Designing a Minibinder Against a Flavodoxin

This site on a Companilactobacillus flavodoxin poses a problem of mixed chemistry. Two tryptophans and a methionine lie among serines, asparagines and aspartates, largely in loops, so a binder has to cover greasy side chains without stranding their polar neighbours away from water.

Target sequence: MVLKDSRGDQDIMAKKVLVAYYSWSGTTKRLAQQINSQVPGSTIFEIKVPDNTFSNDMNKTSDISKRQLANNDLPEVVEQVEKLNDYDLVLVGGPVWSGAISTPVMSFLNDIQGFSGQVAPVYTDAGSYDGYEASFKKSAGKLDVIKGFEGHQDLNAWLEQVTR

Starting minibinder, 63 residues: SPSRERLEDLIKQMYMVKSHAEAKRLRAEVERVVAESDLPEDEQFRFLGEAARLTEAAKAFFA

Computed backbone of the complex, before any changes:
């Protein structure tokens, strides 16, 4: 969806969008890039954790994330969004890990708790869309969470709804 | 044996999968190589069992 420049008043009312994402395998990165390309003026931001926080091995990565949760020792997000309050909507992409949001996404949501705009999850291949979105909402705390986007849904229709 | 070497490599790849779909694809390849092999039956079952366990792990983690 391309933002229209048909009238100044309509353009002034258009949401300023940040596409933030954490990607372990590259799948979420590709989805985030697709969304960024369809929302003119949006900024893309990679949620980064320290090198070697996770493994290339899925079982080791699963075990690492379980330990992080059990010990309340979520990974540090090493860079912060500049001028976060300039945005109206933050789309937060991440892999589905054990039916829930990933630990880097949890850390990012904790880091942005002062944000007054809206947030929405972006994900693909969840076993339960409602389950993933509930996990996201739980970690989002007091943030204003709106309905997210799952990668097999109609992206253009969803973007038209959420970027107005 | 060439089949054993191929199966060991496939299992190594399965530990590194990035999706449930990739795990399922590699498991199918393990099954095909086992079916074409002349390996002892207990080795066949070990490779098939490990591929099955890795596919279940991928389902649990990625879905």
């Amino acid at each position: 969806m391309v933002l229209k420049d048909s009238r100044g008043d309509q353009d002034i009312m258009a949401k300023k969008v940040l596409v933030a994402y954490y990607s372990w395998s590259g799948t979420t990165k590709r989805l985030a890039q697709q969304i960024n390309s369809q929302v003119p003026g949006s900024t893309i931001f990679e949620i980064k954790v320290p090198d070697n926080t996770f493994s290339n091995d899925m079982n080791k990565t699963s075990d690492i994330s379980k330990r992080q949760l059990a010990n309340n020792d979520l990974p540090e997000v090493v860079e912060q969004v500049e001028k976060l309050n300039d945005y109206d909507l933050v789309l937060v992409g991440g892999p589905v890990w054990s039916g829930a949001i990933s630990t880097p996404v949890m850390s990012f949501l904790n880091d942005i708790q002062g944000f007054s705009g809206q947030v929405a999850p972006v994900y693909t291949d969840a076993g339960s869309y409602d389950g993933y979105e509930a996990s996201f909402k739980k970690s989002a705390g007091k943030l204003d969470v709106i309905k997210g986007f799952e990668g097999h849904q109609d992206l253009n229709a969803w973007l038209e709804q959420v970027t107005r | 044996s060439p089949s054993r070497e191929r199966l060991e490599d496939l299992i190594k790849q399965m530990y590194m999968v990035k999706s449930h779909a990739e795990a399922k694809r590699l498991r199918a390849e393990v099954e095909r190589v086992v079916a074409e092999s002349d390996l002892p039956e207990d080795e066949q079952f070990r490779f098939l069992g490990e591929a099955a366990r890795l596919t279940e792990a991928a389902k649990a983690f990625f879905a």

The effects described here are computational: prediction, not an assay, supplies every structure and decides every outcome.

The starting binder meets the target through the end of helix 1 with the following loop, and through the end of helix 3 with the short tail. Each mutant is compared with the parent sequence, meaning the best design so far.

Problem: Is the F61H mutant worth synthesizing if the goal is tighter binding?

Solution: No, it is predicted to bind far worse. Binder F61, in helix 3, rests against target T61, S62 and W97 and shares a backbone hydrogen bond with target S98. With histidine, the binder cannot be placed reliably, suggesting that a smaller, more polar ring suits this patch poorly.

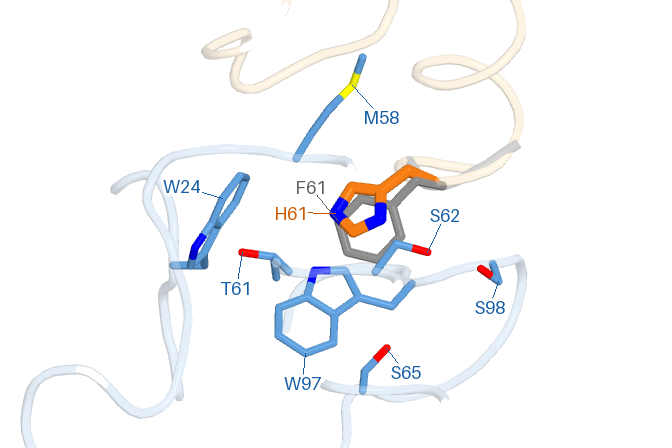
F61H laid onto the parent's pose, with the old side chain gray, the new one orange, and target residues including T61, S62, W97 and S98 blue. In every panel, a dashed line is a polar contact in that particular model; the discussion ignores those that don't recur across predictions.

Problem: Is binding preserved, improved or reduced following Y15K?

Solution: Preserved, according to the prediction. Tyrosine and lysine at this helix 1 position both make a backbone hydrogen bond with target M58, which needs no particular side chain. Binder M16 loses contact with target D57 at no evident cost. Without a gain, the parent sequence stays.

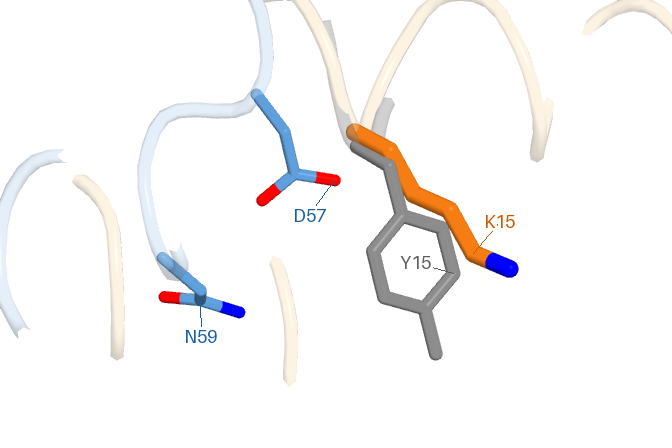
Y15K beside target D57 and N59.

Problem: What is the expected binding outcome of F62E relative to the parent sequence?

Solution: Likely severely impaired. Binder F62, in the tail, lies against target W24 and M58, whereas the mutant has no dependable bound arrangement. Stripping water from a carboxylate to set it against hydrophobic groups is probably too costly.

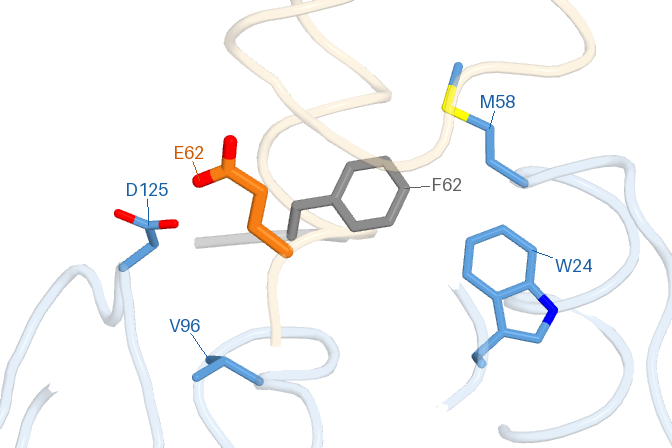
F62E laid onto the parent's pose, with target W24, M58, V96 and D125.

Problem: Would you expect Y15E to help this binder engage the target?

Solution: No, predicted engagement seems unaffected. The backbone bond to target M58 survives, although glutamate brings negative charge near target D57. Binder M16 loses target D57, and binder K18 loses both target W24 and its hydrogen bond to the target N56 backbone. These losses appear tolerable, but Y15 stays.

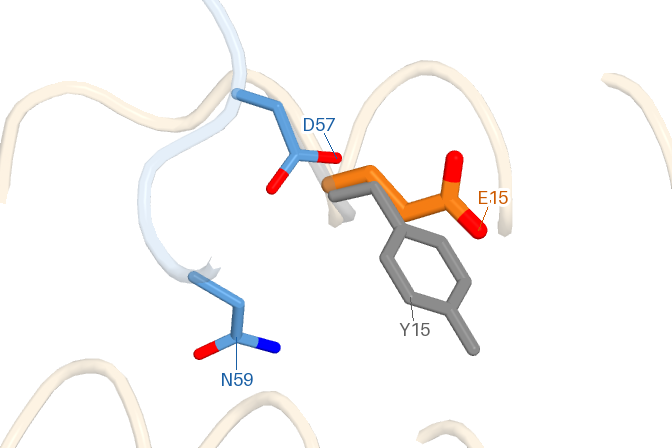
Y15E beside target D57 and N59.

Problem: Is A57V likely to be harmful to binding?

Solution: No, it is predicted to be neutral. Binder A57, in helix 3, only grazes target M58 and N59, while valine settles against both. The added contact brings no clear benefit, so alanine stays.

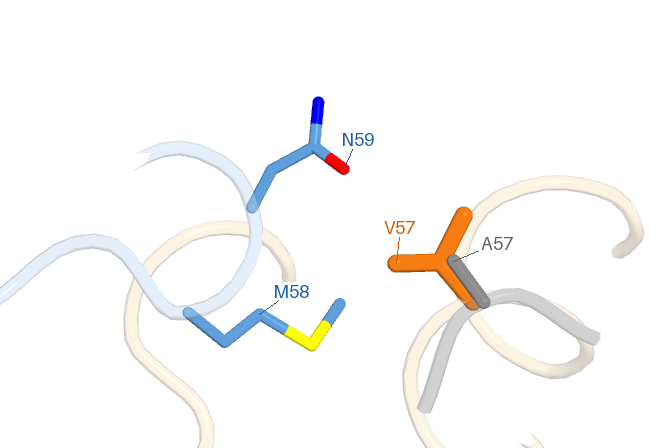
A57V with target M58 and N59.

Problem: Is M14V worth making for tighter binding?

Solution: No, it is expected to bind worse. Methionine and valine at this helix 1 position both just brush target M58, so the contacts do not explain the loss. A side chain branched at its beta carbon may suit the helix less well.

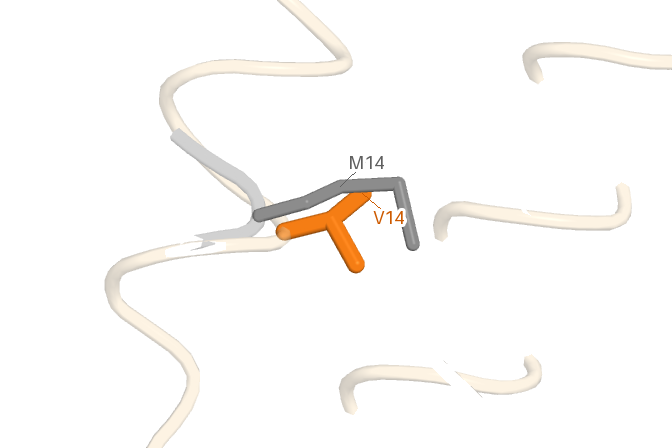
M14V, with no target residue near enough to draw.

Problem: Does F62L preserve, improve or reduce binding?

Solution: It improves predicted binding. Leucine keeps the phenylalanine's contacts with target W24 and M58. It is still hydrophobic, and its compact shape may fit them better than a flat ring does. F62L enters the parent sequence.

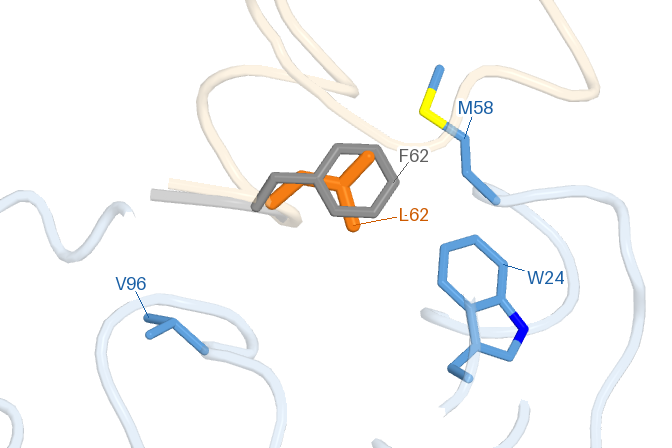
F62L with target W24, M58 and V96.

Problem: How should L62M bind relative to the new parent sequence?

Solution: Binding is expected to be impaired. Methionine still reaches target W24 and M58, but neighbouring binder A63 loses its backbone hydrogen bond with target G99. The longer, more flexible side chain may position the tail less well.

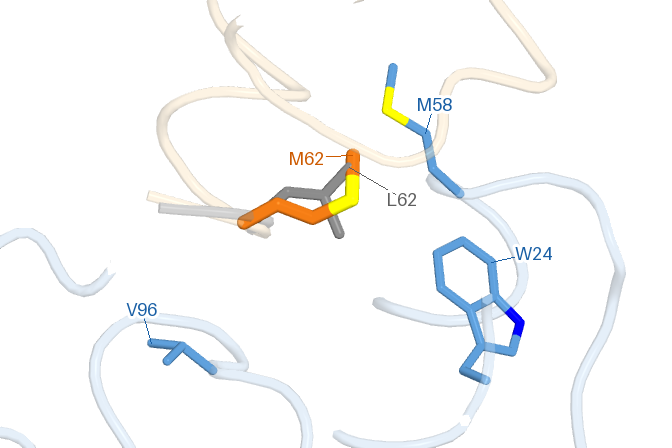
L62M with target W24, M58 and V96.

Problem: Would you expect M16Y to help engagement?

Solution: Yes, it is predicted to help. Like methionine, tyrosine at this helix 1 position lies against target N56 and D57, and its broad ring and polar tip may suit that surface better. The gain comes despite binder K18 losing its hydrogen bond to the target N56 backbone. M16Y is carried forward.

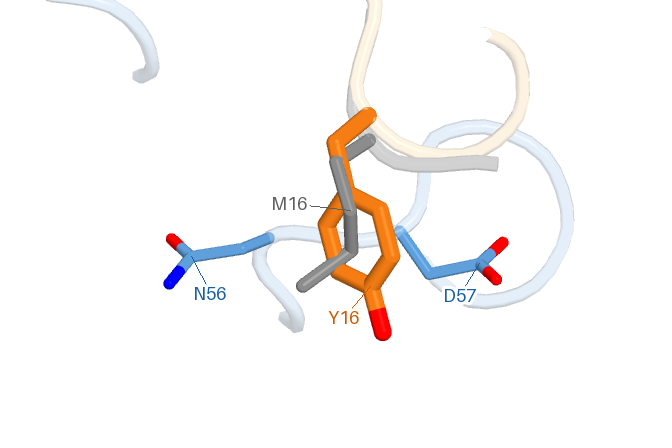
M16Y with target N56 and D57.

Problem: Is A57M likely to harm binding?

Solution: Yes, harm is predicted. Alanine lightly touches target M58 and N59, while methionine presses on N59 alone. Since valine is tolerated here, the trouble may be a long, greasy chain set against a polar amide.

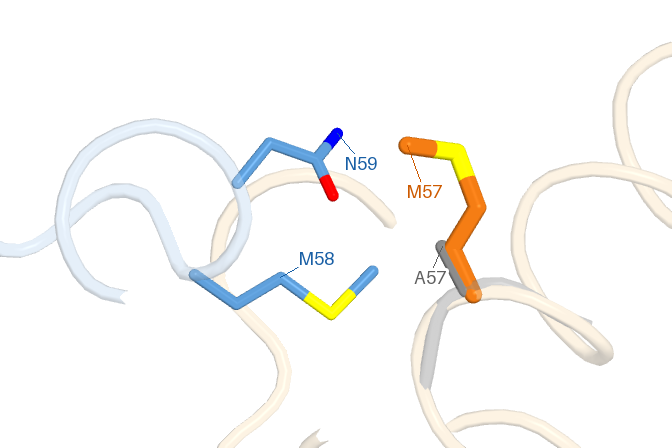
A57M with target M58 and N59.

Problem: Does A63Q merit synthesis if tighter binding is the aim?

Solution: Yes, it is predicted to bind better. The binder's last residue keeps its backbone hydrogen bond with target G99 and gains no contact that explains the improvement. A polar amide may simply suit the chain end. A63Q joins the parent sequence.

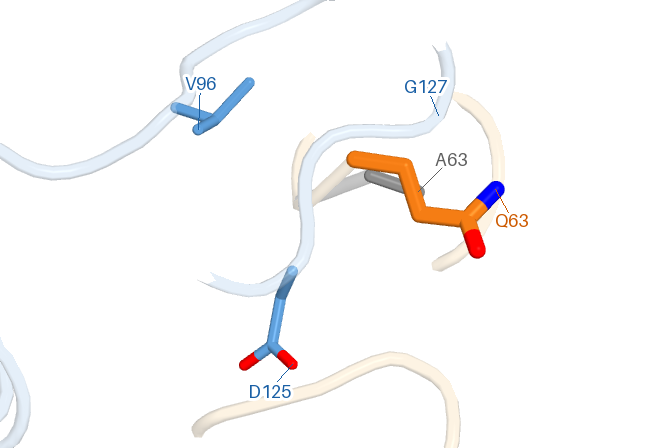
A63Q with target V96, D125 and G127.

Problem: Is binding preserved, improved or reduced after Y15R?

Solution: Predicted binding is preserved. Binder Y15 by now leans on target D57, and arginine forms a salt bridge there while keeping the backbone bond to target M58. It also approaches the positive charge of target K60, which may offset the attraction. Tyrosine is retained.

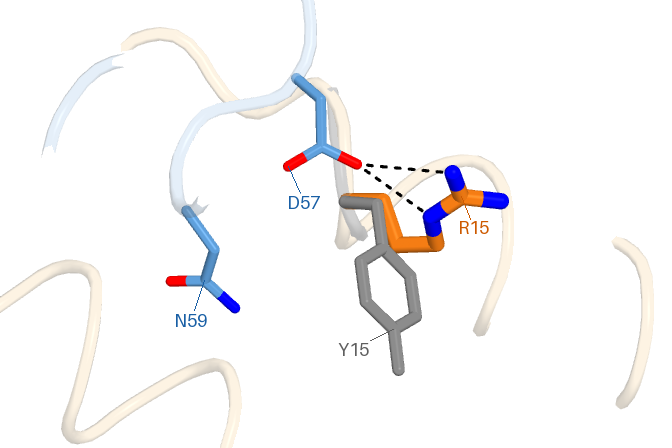
Y15R beside target D57 and N59.

Problem: What binding outcome is expected of L54F against the parent sequence?

Solution: An improvement is predicted. Binder L54, in helix 3, sits against target M58, whereas phenylalanine only skims target M58 and N59. Lighter contact does not account for the gain, though the ring might improve the binder's own packing. L54F is kept.

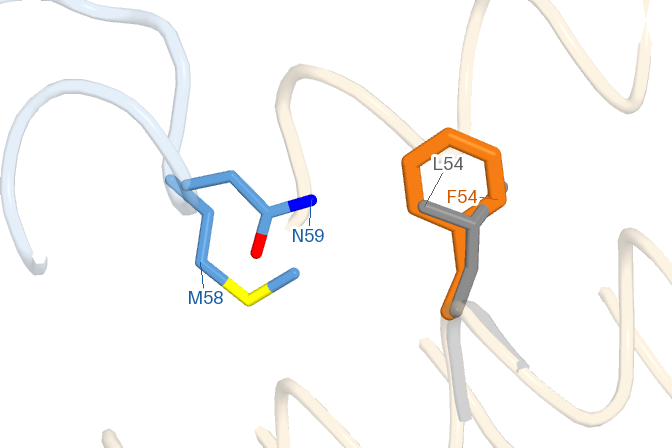
L54F with target M58 and N59.

Problem: Should K18M help the binder engage its target?

Solution: No, it is expected to hinder engagement greatly. In the loop after helix 1, lysine and methionine both contact target S25, so the contacts leave the drop unexplained. Lysine's charge may matter near a site bearing several aspartates.

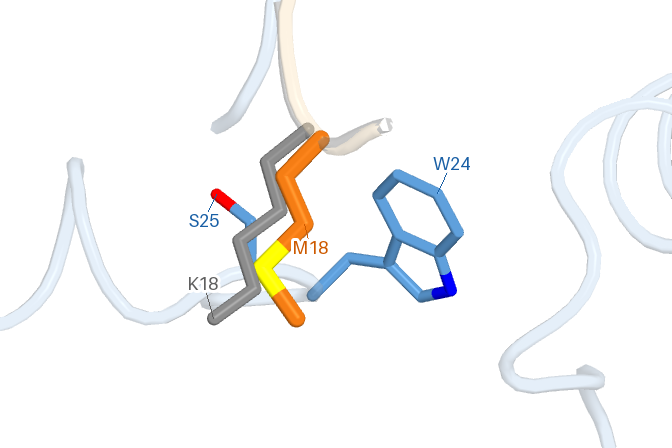
K18M with target W24 and S25.

Problem: Is A58G likely to be harmful?

Solution: Yes, predicted binding falls sharply. Binder A58, in helix 3, sets its methyl group against target M58, which glycine hardly reaches. The binder shifts, and its L62 loses target W24. Glycine probably both removes a snug contact and loosens the helix.

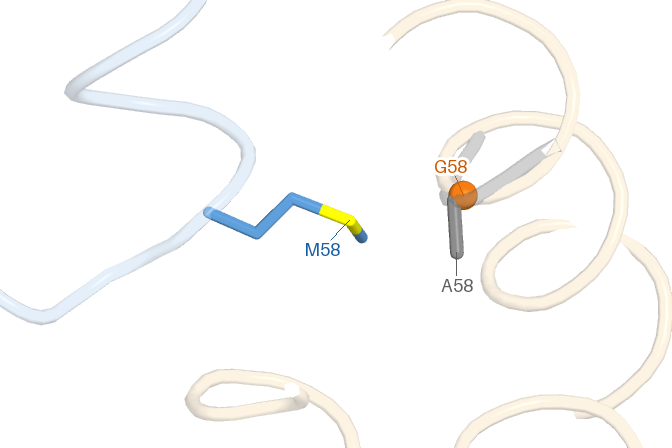
A58G with target M58.

Problem: Is L62A worth synthesizing for tighter binding?

Solution: No, it is modelled as far worse. Leucine spans target W24 and M58, but with alanine no trustworthy placement emerges. A methyl group is presumably too short to fill that space.

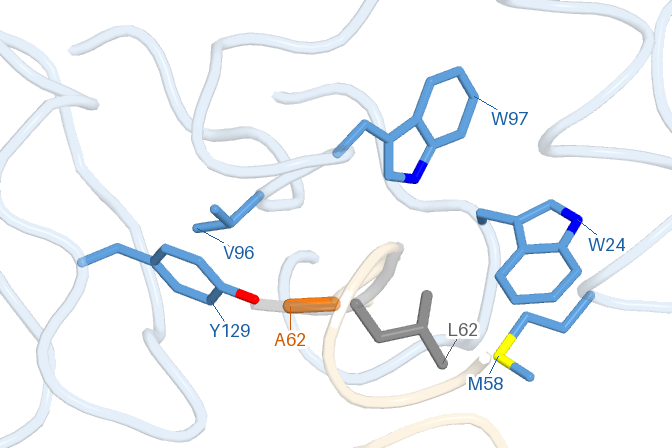
L62A laid onto the parent's pose, with target W24, M58, V96 and W97.

Problem: Is binding preserved, improved or reduced with M14I?

Solution: Greatly reduced, by prediction. Methionine's faint touch on target M58 disappears, and the interface rearranges. Binder Y15 loses its backbone bond to target M58, binder Y16 loses target N56, and binder V17 loses target M58. A new hydrogen bond from binder Y15 to target D57 and contact between binder F61 and target M58 do not compensate. As with valine, beta branching may disturb helix 1.

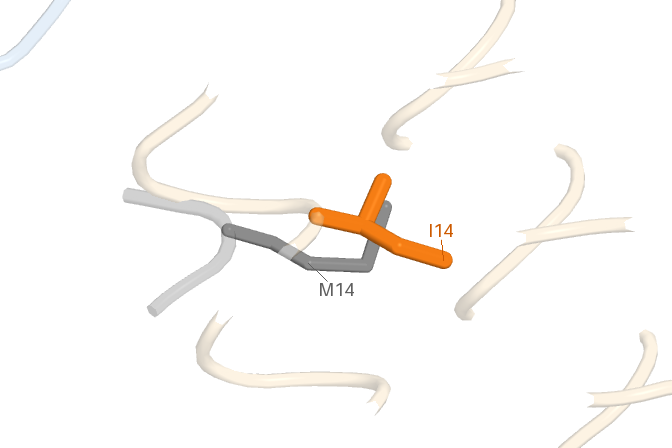
M14I, with no target residue near enough to draw.

Problem: How is Q63H expected to bind relative to the parent sequence?

Solution: Predicted binding is strongly impaired. Histidine lies against target G127 and gives up glutamine's backbone hydrogen bond with target G99. The ring may draw the tail out of position, and the same bond is missing in the weaker L62M prediction.

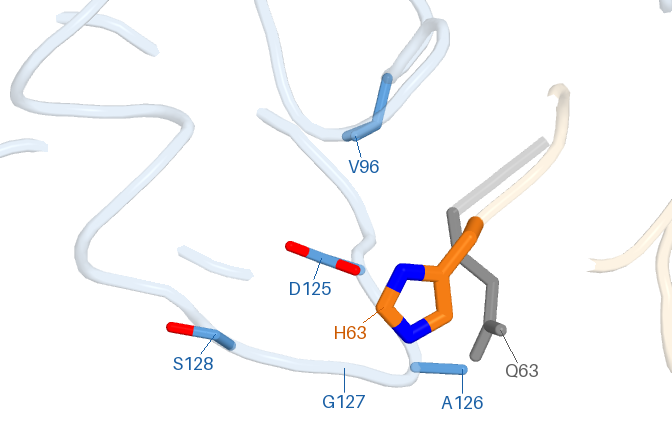
Q63H with target V96, D125, A126, G127 and S128.

The best design combines M16Y+L54F+F62L+A63Q. It is predicted to bind far better than the start, with a confidently modelled interface.

Final sequence: SPSRERLEDLIKQMYYVKSHAEAKRLRAEVERVVAESDLPEDEQFRFLGEAARFTEAAKAFLQ

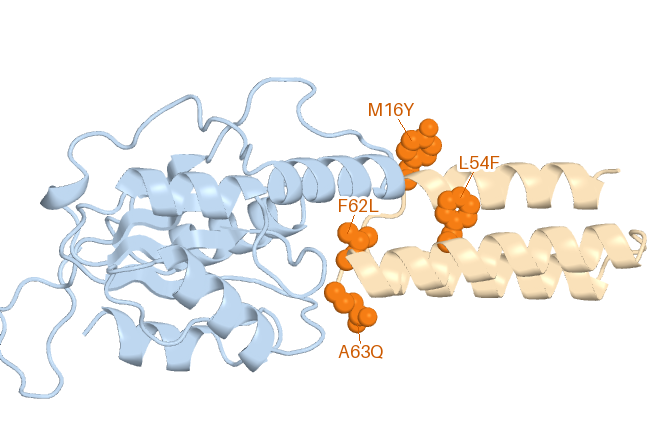
The final complex, with the target pale blue, the binder pale orange, and the side chains of M16Y+L54F+F62L+A63Q as orange spheres.

The predictions favor a binder that gathers V17, A58 and L62 around target M58, with L62 also covering target W24 and binder F61 meeting target T61, S62 and W97. Leucine does best of the residues tried at binder position 62, phenylalanine beats histidine at 61, and alanine beats glycine at 58. Backbone hydrogen bonds join binder positions 15, 61 and 63 to target M58, S98 and G99, respectively.

Around that core, the favored binder has tyrosine at 16, lysine at 18, phenylalanine at 54 and glutamine at 63, while position 15 tolerates either charge. The predictions argue against beta branching at 14, methionine at 18 or 57, an acidic or tiny side chain at 62, and tail mutations that sacrifice the backbone bond to target G99.